Changing a nanobody against a Eubacteriales cupin domain protein

The starting design is a 125-residue nanobody that sits against strands and loops of its target, a cupin domain protein from Eubacteriales, mainly through its CDR2 and CDR3 loops.

Target sequence: MNLNNNDIIKVANIDNIDEGKEIIAMNKKFKTICFVFDVGKGLPNHTHNGYASVLVYDGSVSLEFVNGEKYELNKGDFMPFDARIEHNVIARSKSKVLVTISESLAE

Starting design: QVQLVESGGGSVQAGGSLRLSCAASGRTFSVFLYAWFRQAPGKERENVAVIFVSSGSTYYAESVKGRFTISRDNAKNTVYLQMNSLKPEDTAVYYCAANSDDGDGFSIEALVDYWGQGTQVTVSS

Predicted structure:
């Protein structure tokens, strides 16, 4: 396979992302997605076979795991987590968040 | 569903310019990126340019950087590829592409679910 330029390596300005989502970094090892969520919206329960982090650039979200742990995150909060544990991310106010996920772990 | 229709291909001598257009229609509200790909005879398809809908940020393959420009007219739901200083190695079928809602890959091509039919670009010496 001969893909030329599969990576996203560029300065991103999060202030310019006003709706939906945008991939702001991508390579073979991880990608970072900027999501803009209206209140009550977010990522429903899911898993990823790897590790992740959430950074709240603006607004507030909750992160809830199937084991019952729940974290309230506000602007400036950064939380790494094991994405293999089923979880969701729900905006408690209009929010802009950066989610980084690793490549899938080898089985 | 999203439909993509390319136009503007043709033949040009080296050093010339062409502008490709891609009209997008259908359920385009879920699209967050558009891209141009190309495939030369006997070669694998390659991404040449990407534009993100929200910020307007653009990305280019090294082989076309400085010569090609991707842009989008929001009002017309149309994506353009301006190709300047064309070389014979730019000869290929050019495809307009758009993402799926739930792309899970780690490459631009893995995120694409909608493809145009392609338009031929031929650059002669």

Every structure and effect on binding here is computed, not measured. Residues are numbered sequentially along each chain.

In the binder's CDR1, F32 rests against target K21 and I23. In CDR2, F52 meets target I8, E22 and I23, while S54 and S55 hydrogen bond to target D18, E19 and E22. CDR3 reaches the area around target M26 and K31. Each round alters the best design so far, called the reference, and is compared with it.

Round 1 makes G103N, G105S and A110G in CDR3. G103 only brushes target K31, the backbone of G105 hydrogen bonds to that lysine, and A110 has no lasting contact. The variant is predicted to gain affinity and becomes the reference. The new residues make much the same contacts, and binder D101 loses its backbone bond to target K21, so the contacts do not explain the gain.

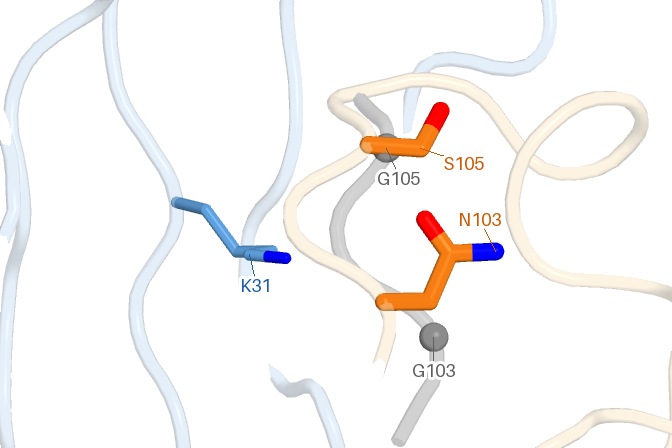
G105S and G103N beside target K31, with old side chains in gray, new ones in orange and target residues in blue. In every panel, a dashed line is a polar contact in that particular model; the description keeps to bonds found in a majority of the models.

Round 2 tries S55A, S107L and E109P. S55 touches target N16 and hydrogen bonds to target E22, while S107 and E109 graze target M26 and N6, respectively. With these changes, the binder is expected to hold the target far less firmly, and the reference stays. The variant cannot be placed reliably. Alanine lacks serine's hydrogen-bonding hydroxyl and proline restricts the backbone, so either could contribute.

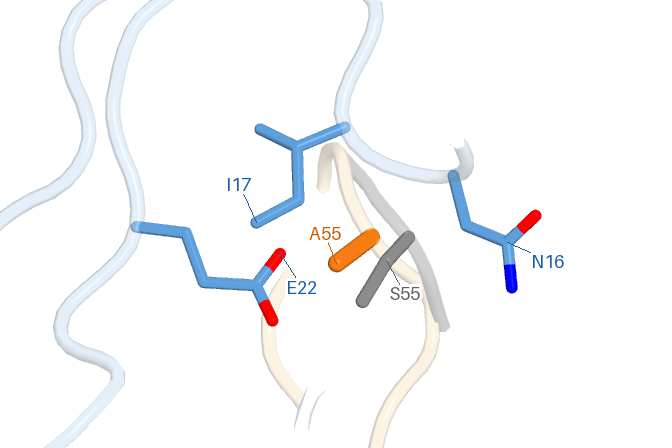
S55A overlaid on the reference pose, near target N16, I17 and E22.

Round 3 makes Y59V in CDR2, where the tyrosine lies against target I8 and K10. If valine is introduced, predicted binding improves, so the change is kept. V59 retains only target K10. Binder F52 and S57 now reach that lysine too, T58 loses its backbone bond to it, and I108 meets target I8. A smaller side chain may let its neighbours settle closer.

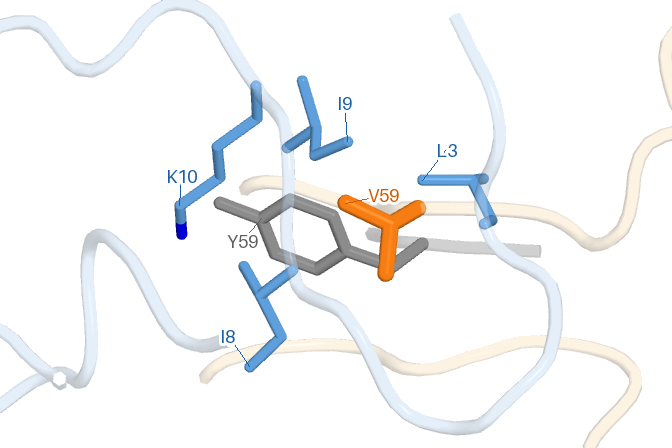
Y59V with target L3, I8, I9 and K10.

Round 4 combines F52Y, V59L and F106T. F52 touches target I8, K10, E22 and I23, and V59 touches target K10. In CDR3, F106 lies among target F30, K31, H48, I101, S102 and E103. The changes are predicted to make a much looser binder and are dropped. The binder shifts: Y52 bonds to the backbone of target I23, L59 extends to target N2, L3 and I8, and T106 hardly reaches the target. Binder S55 and S57 also lose bonds to target E22. The new contacts apparently cannot repay these losses.

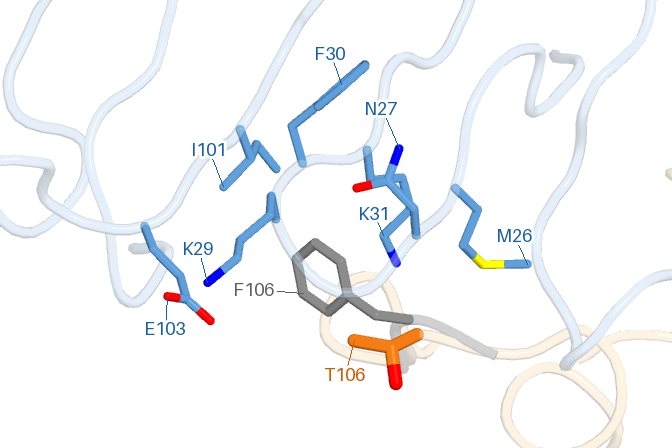
F106T with nearby target residues, including M26, F30, K31 and I101.

Round 5 pairs F106N with I108M. F106 occupies the patch around target F30, and I108 touches target N6, I8 and M26. The modelled complex binds far less tightly than the reference, which stays. No dependable pose emerges. A small polar amide may be a poor substitute for a broad nonpolar ring, though the methionine could also matter.

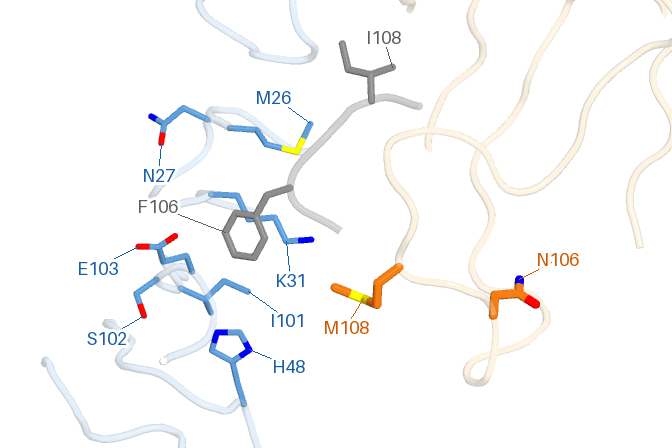
F106N and I108M overlaid on the reference pose, near target M26, K31, H48 and I101.

Round 6 makes S57R in CDR2 and N99A in CDR3. S57 hydrogen bonds to target K10 and E22, while N99 has no persistent contact. This variant is expected to gain affinity, and both changes carry forward. R57 bonds to the backbone of target K10, V11, I23 and I24, lies along target A12, E22 and I24, and forms a salt bridge with that glutamate. Binder T58 regains its bond to target K10 as F52 and V59 release it, and D102 pairs with target K31. Arginine's broad, positively charged tip suits backbone oxygens beside an acid, although this round cannot separate its effect from that of N99A.

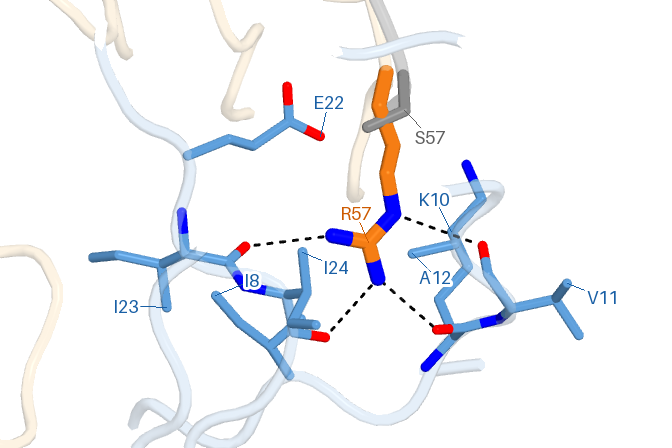
S57R among target K10, V11, A12, E22, I23 and I24.

Round 7 tries D104H, F106E and L111M in CDR3. D104 hydrogen bonds to target H48, F106 covers the patch around target F30, and L111 rests on target I23 and M26. With these changes, the binder holds the target less firmly in the prediction, so none is kept. H104 still touches target H48 and M111 adds target K31, but E106 leaves the patch and only skims target M26. Repulsion from target E103 may help displace it.

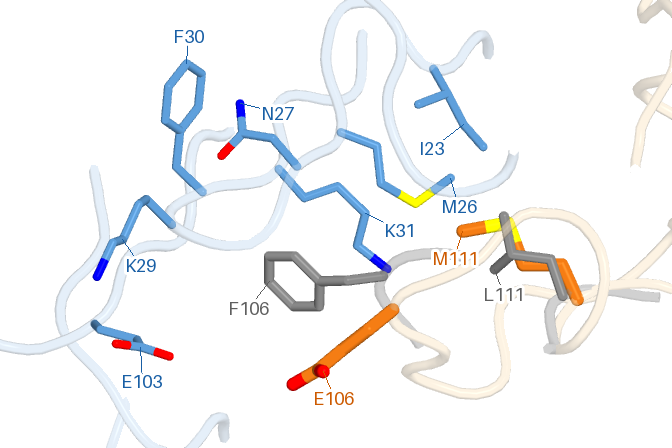
F106E and L111M with target I23, M26, F30, K31 and E103.

Round 8 makes D102N and S107G. D102 touches target K21 and forms the salt bridge with target K31, while S107 touches target N6. If both are introduced, computed binding weakens greatly, and the reference stands. N102 has no stable contact, and binder residues 103 to 105 lose their bonds to target K31 and H48. The binder moves, bringing its L33 and F37 against the target's N-terminus. Lost charge, added glycine flexibility or both may unseat CDR3.

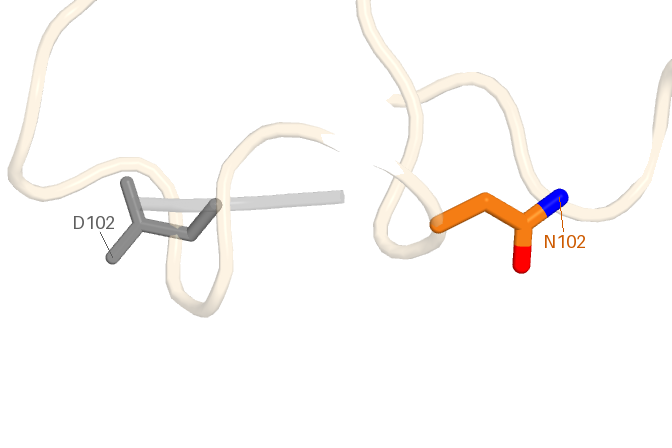
D102N with the old binder overlaid on the new pose and no target residue near enough to draw.

Round 9 makes R57K alone, replacing the arginine that engages target E22 and the surrounding backbone. By prediction this gives a much looser binder, so arginine stays. K57 keeps the salt bridge and touches target K10, but the backbone hydrogen bonds disappear. Charge alone therefore seems insufficient: lysine's compact amine cannot span the acceptors that arginine's flat guanidinium group reaches.

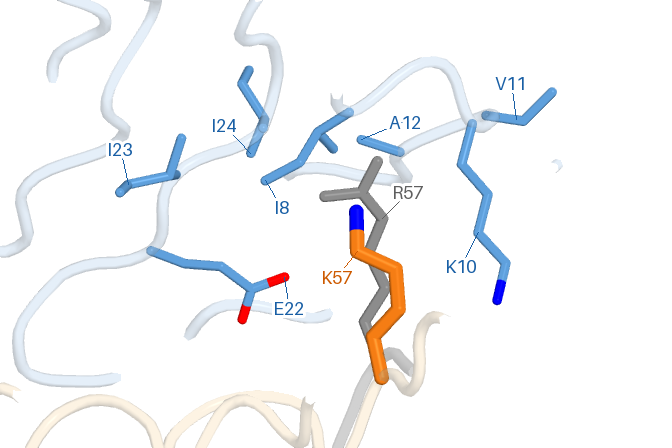
R57K among target K10, V11, E22, I23 and I24.

Round 10 combines V50L, R57Y and T58W in CDR2. V50 touches target L3, R57 holds its network around target E22, and the backbone of T58 bonds to target K10. The complex is predicted to bind less tightly than the reference, and the changes are discarded. Y57 merely leans on target K10, while L50 and W58 make no lasting contact. Added bulk probably cannot replace the polar network.

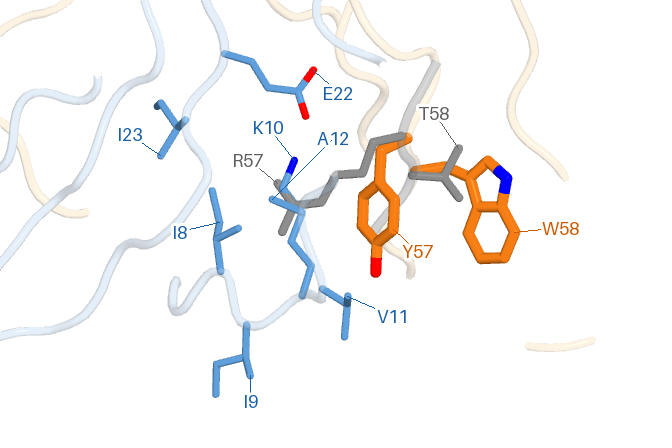
R57Y and T58W with target I8, K10, V11 and E22.

Round 11 makes L111V, shortening the CDR3 side chain that rests on target I23 and M26. The variant is predicted to lose a great deal of affinity, and leucine is retained. Its position on the target is too uncertain to read contacts from. Valine is also nonpolar, so the likely issue is its shorter reach or its branching next to the backbone.

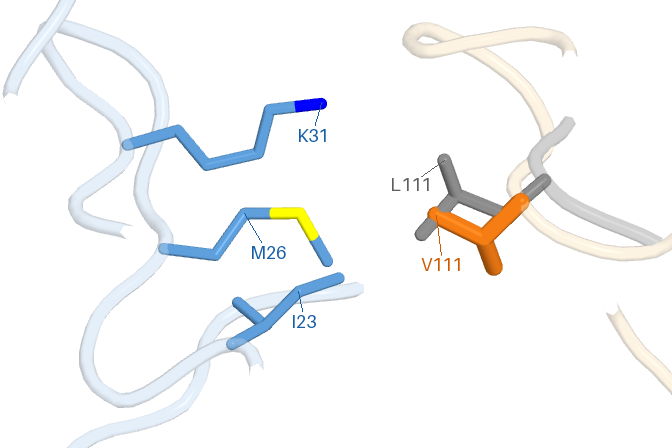
L111V overlaid on the reference pose, near target I23, M26 and K31.

Round 12 tries S54G, D102I and F106L. S54 bonds to the backbone of target D18 and E19, D102 pairs with target K31, and F106 spans target F30, K31 and I101 to E103. With these changes, the binder is expected to grip far less firmly, and the reference stays. G54 loses serine's bonds. I102 trades the salt bridge for contact with target I23, I33 and F35, while binder D101 pairs with target K21. L106 slides toward target K28 and K29, away from target I101. The new contacts seem not to compensate for those lost.

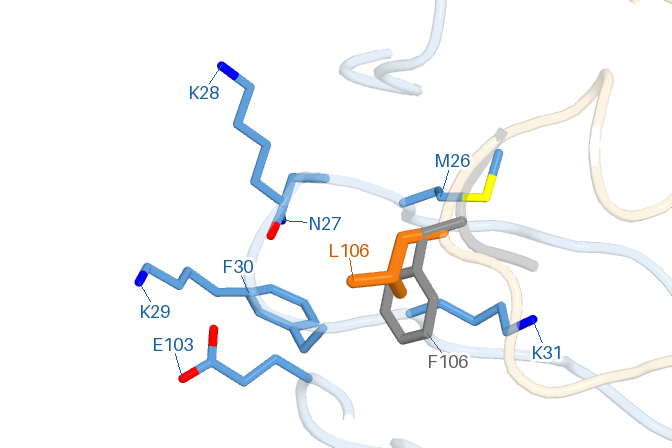
F106L with target K28, K29, F30, K31 and E103.

Round 13 makes R57L, N103K and F106K. R57 engages target E22 and nearby backbone, N103 bonds through its backbone to target K31, and F106 sits by target F30. If these are introduced, predicted binding weakens sharply, so they are dropped. K103 keeps its backbone bond and K106 forms a salt bridge with target E103, but L57 only touches target K10. An added charge pair probably cannot offset losing both the arginine's bonds and the ring's packing.

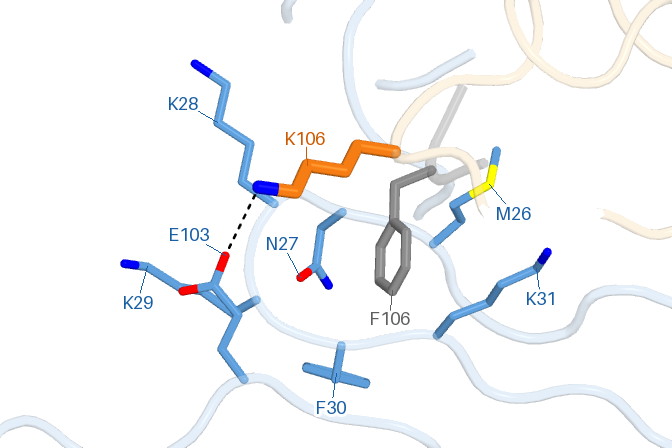
F106K with target K29, F30, K31 and E103.

Round 14 combines F52L, R57K and S100F. F52 lies against target E22 and I23, R57 bonds to both, and S100 grazes target K21. The prediction is a much looser binder, and the reference stands. No trustworthy pose is available. R57K was costly alone and may suffice to explain this, leaving the other changes hard to judge.

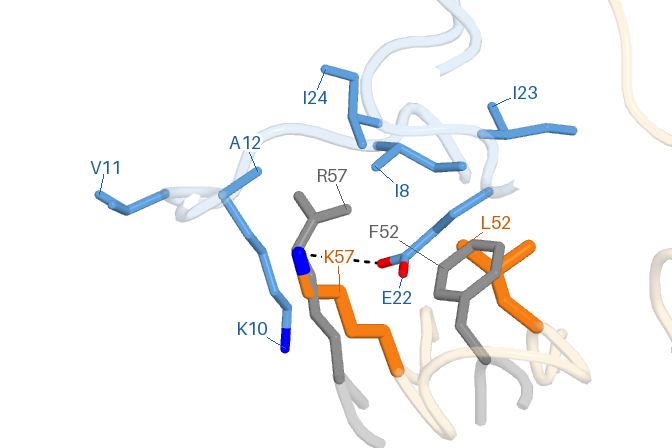
R57K and F52L with target I8, K10, E22 and I23.

Round 15 tries D104Q, F106Y and S107W. D104 bonds to target H48, F106 contacts the patch around target F30, and S107 touches target N6. The computed complex binds far less tightly than the reference and is set aside. Its arrangement is uncertain. Tyrosine's hydroxyl or the large tryptophan might crowd the loop, but no contacts confirm this.

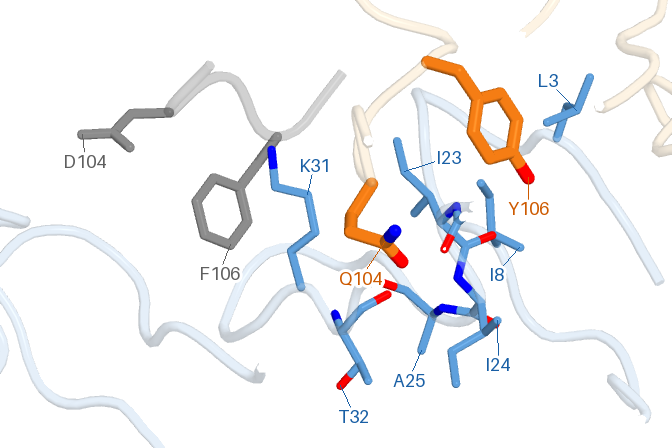
F106Y and D104Q overlaid on the reference pose, with target I23, I24, K31 and T32.

Round 16 makes S54L, T58I and F106L. S54 bonds to the backbone of target D18 and E19, T58 to target K10, and F106 lies between target F30 and I101. The variant is expected to lose much of its affinity and is not kept. It has no reliable placement. As in round 12, both the serine hydroxyl and the aromatic ring are removed, and either loss could be responsible.

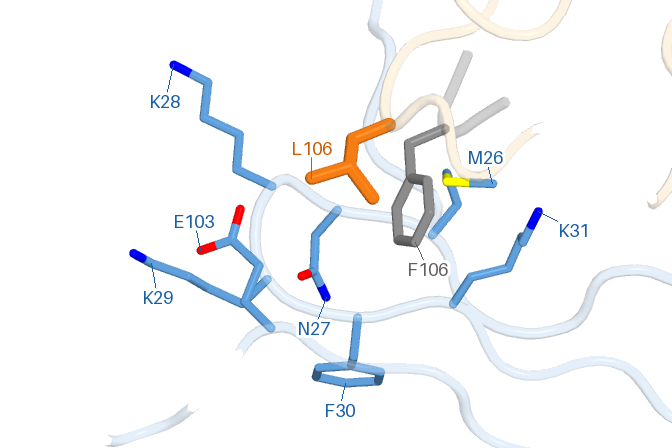
F106L with target M26, K29, F30, K31 and E103.

The best design overall comes from round 6 and carries S57R, Y59V, N99A, G103N, G105S and A110G. It is predicted to bind far better than the start, with a confidently modelled interface.

Final design: QVQLVESGGGSVQAGGSLRLSCAASGRTFSVFLYAWFRQAPGKERENVAVIFVSSGRTVYAESVKGRFTISRDNAKNTVYLQMNSLKPEDTAVYYCAAASDDNDSFSIEGLVDYWGQGTQVTVSS

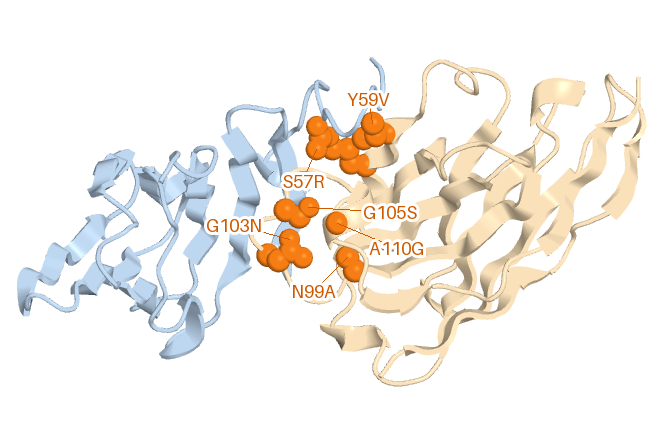
The final complex, with the target in pale blue, the binder in pale orange and side chains that differ from the start as orange spheres.

In the binder's CDR2, the predictions favor arginine at 57, where it reaches both target E22 and the surrounding backbone, and valine over tyrosine at 59. In CDR3 they favor leucine over valine at 111, against target I23 and M26. Single changes support each of these choices.

Less directly, from combined changes, they favor keeping binder F106 in the patch around target F30 and I101, an acidic residue at 102 facing target K31, and hydrogen-bonding serines at 54 and 55. They argue against settling for charge alone at 57, shortening 111, or trading the ring at 106 and established hydrogen bonds for new contacts elsewhere.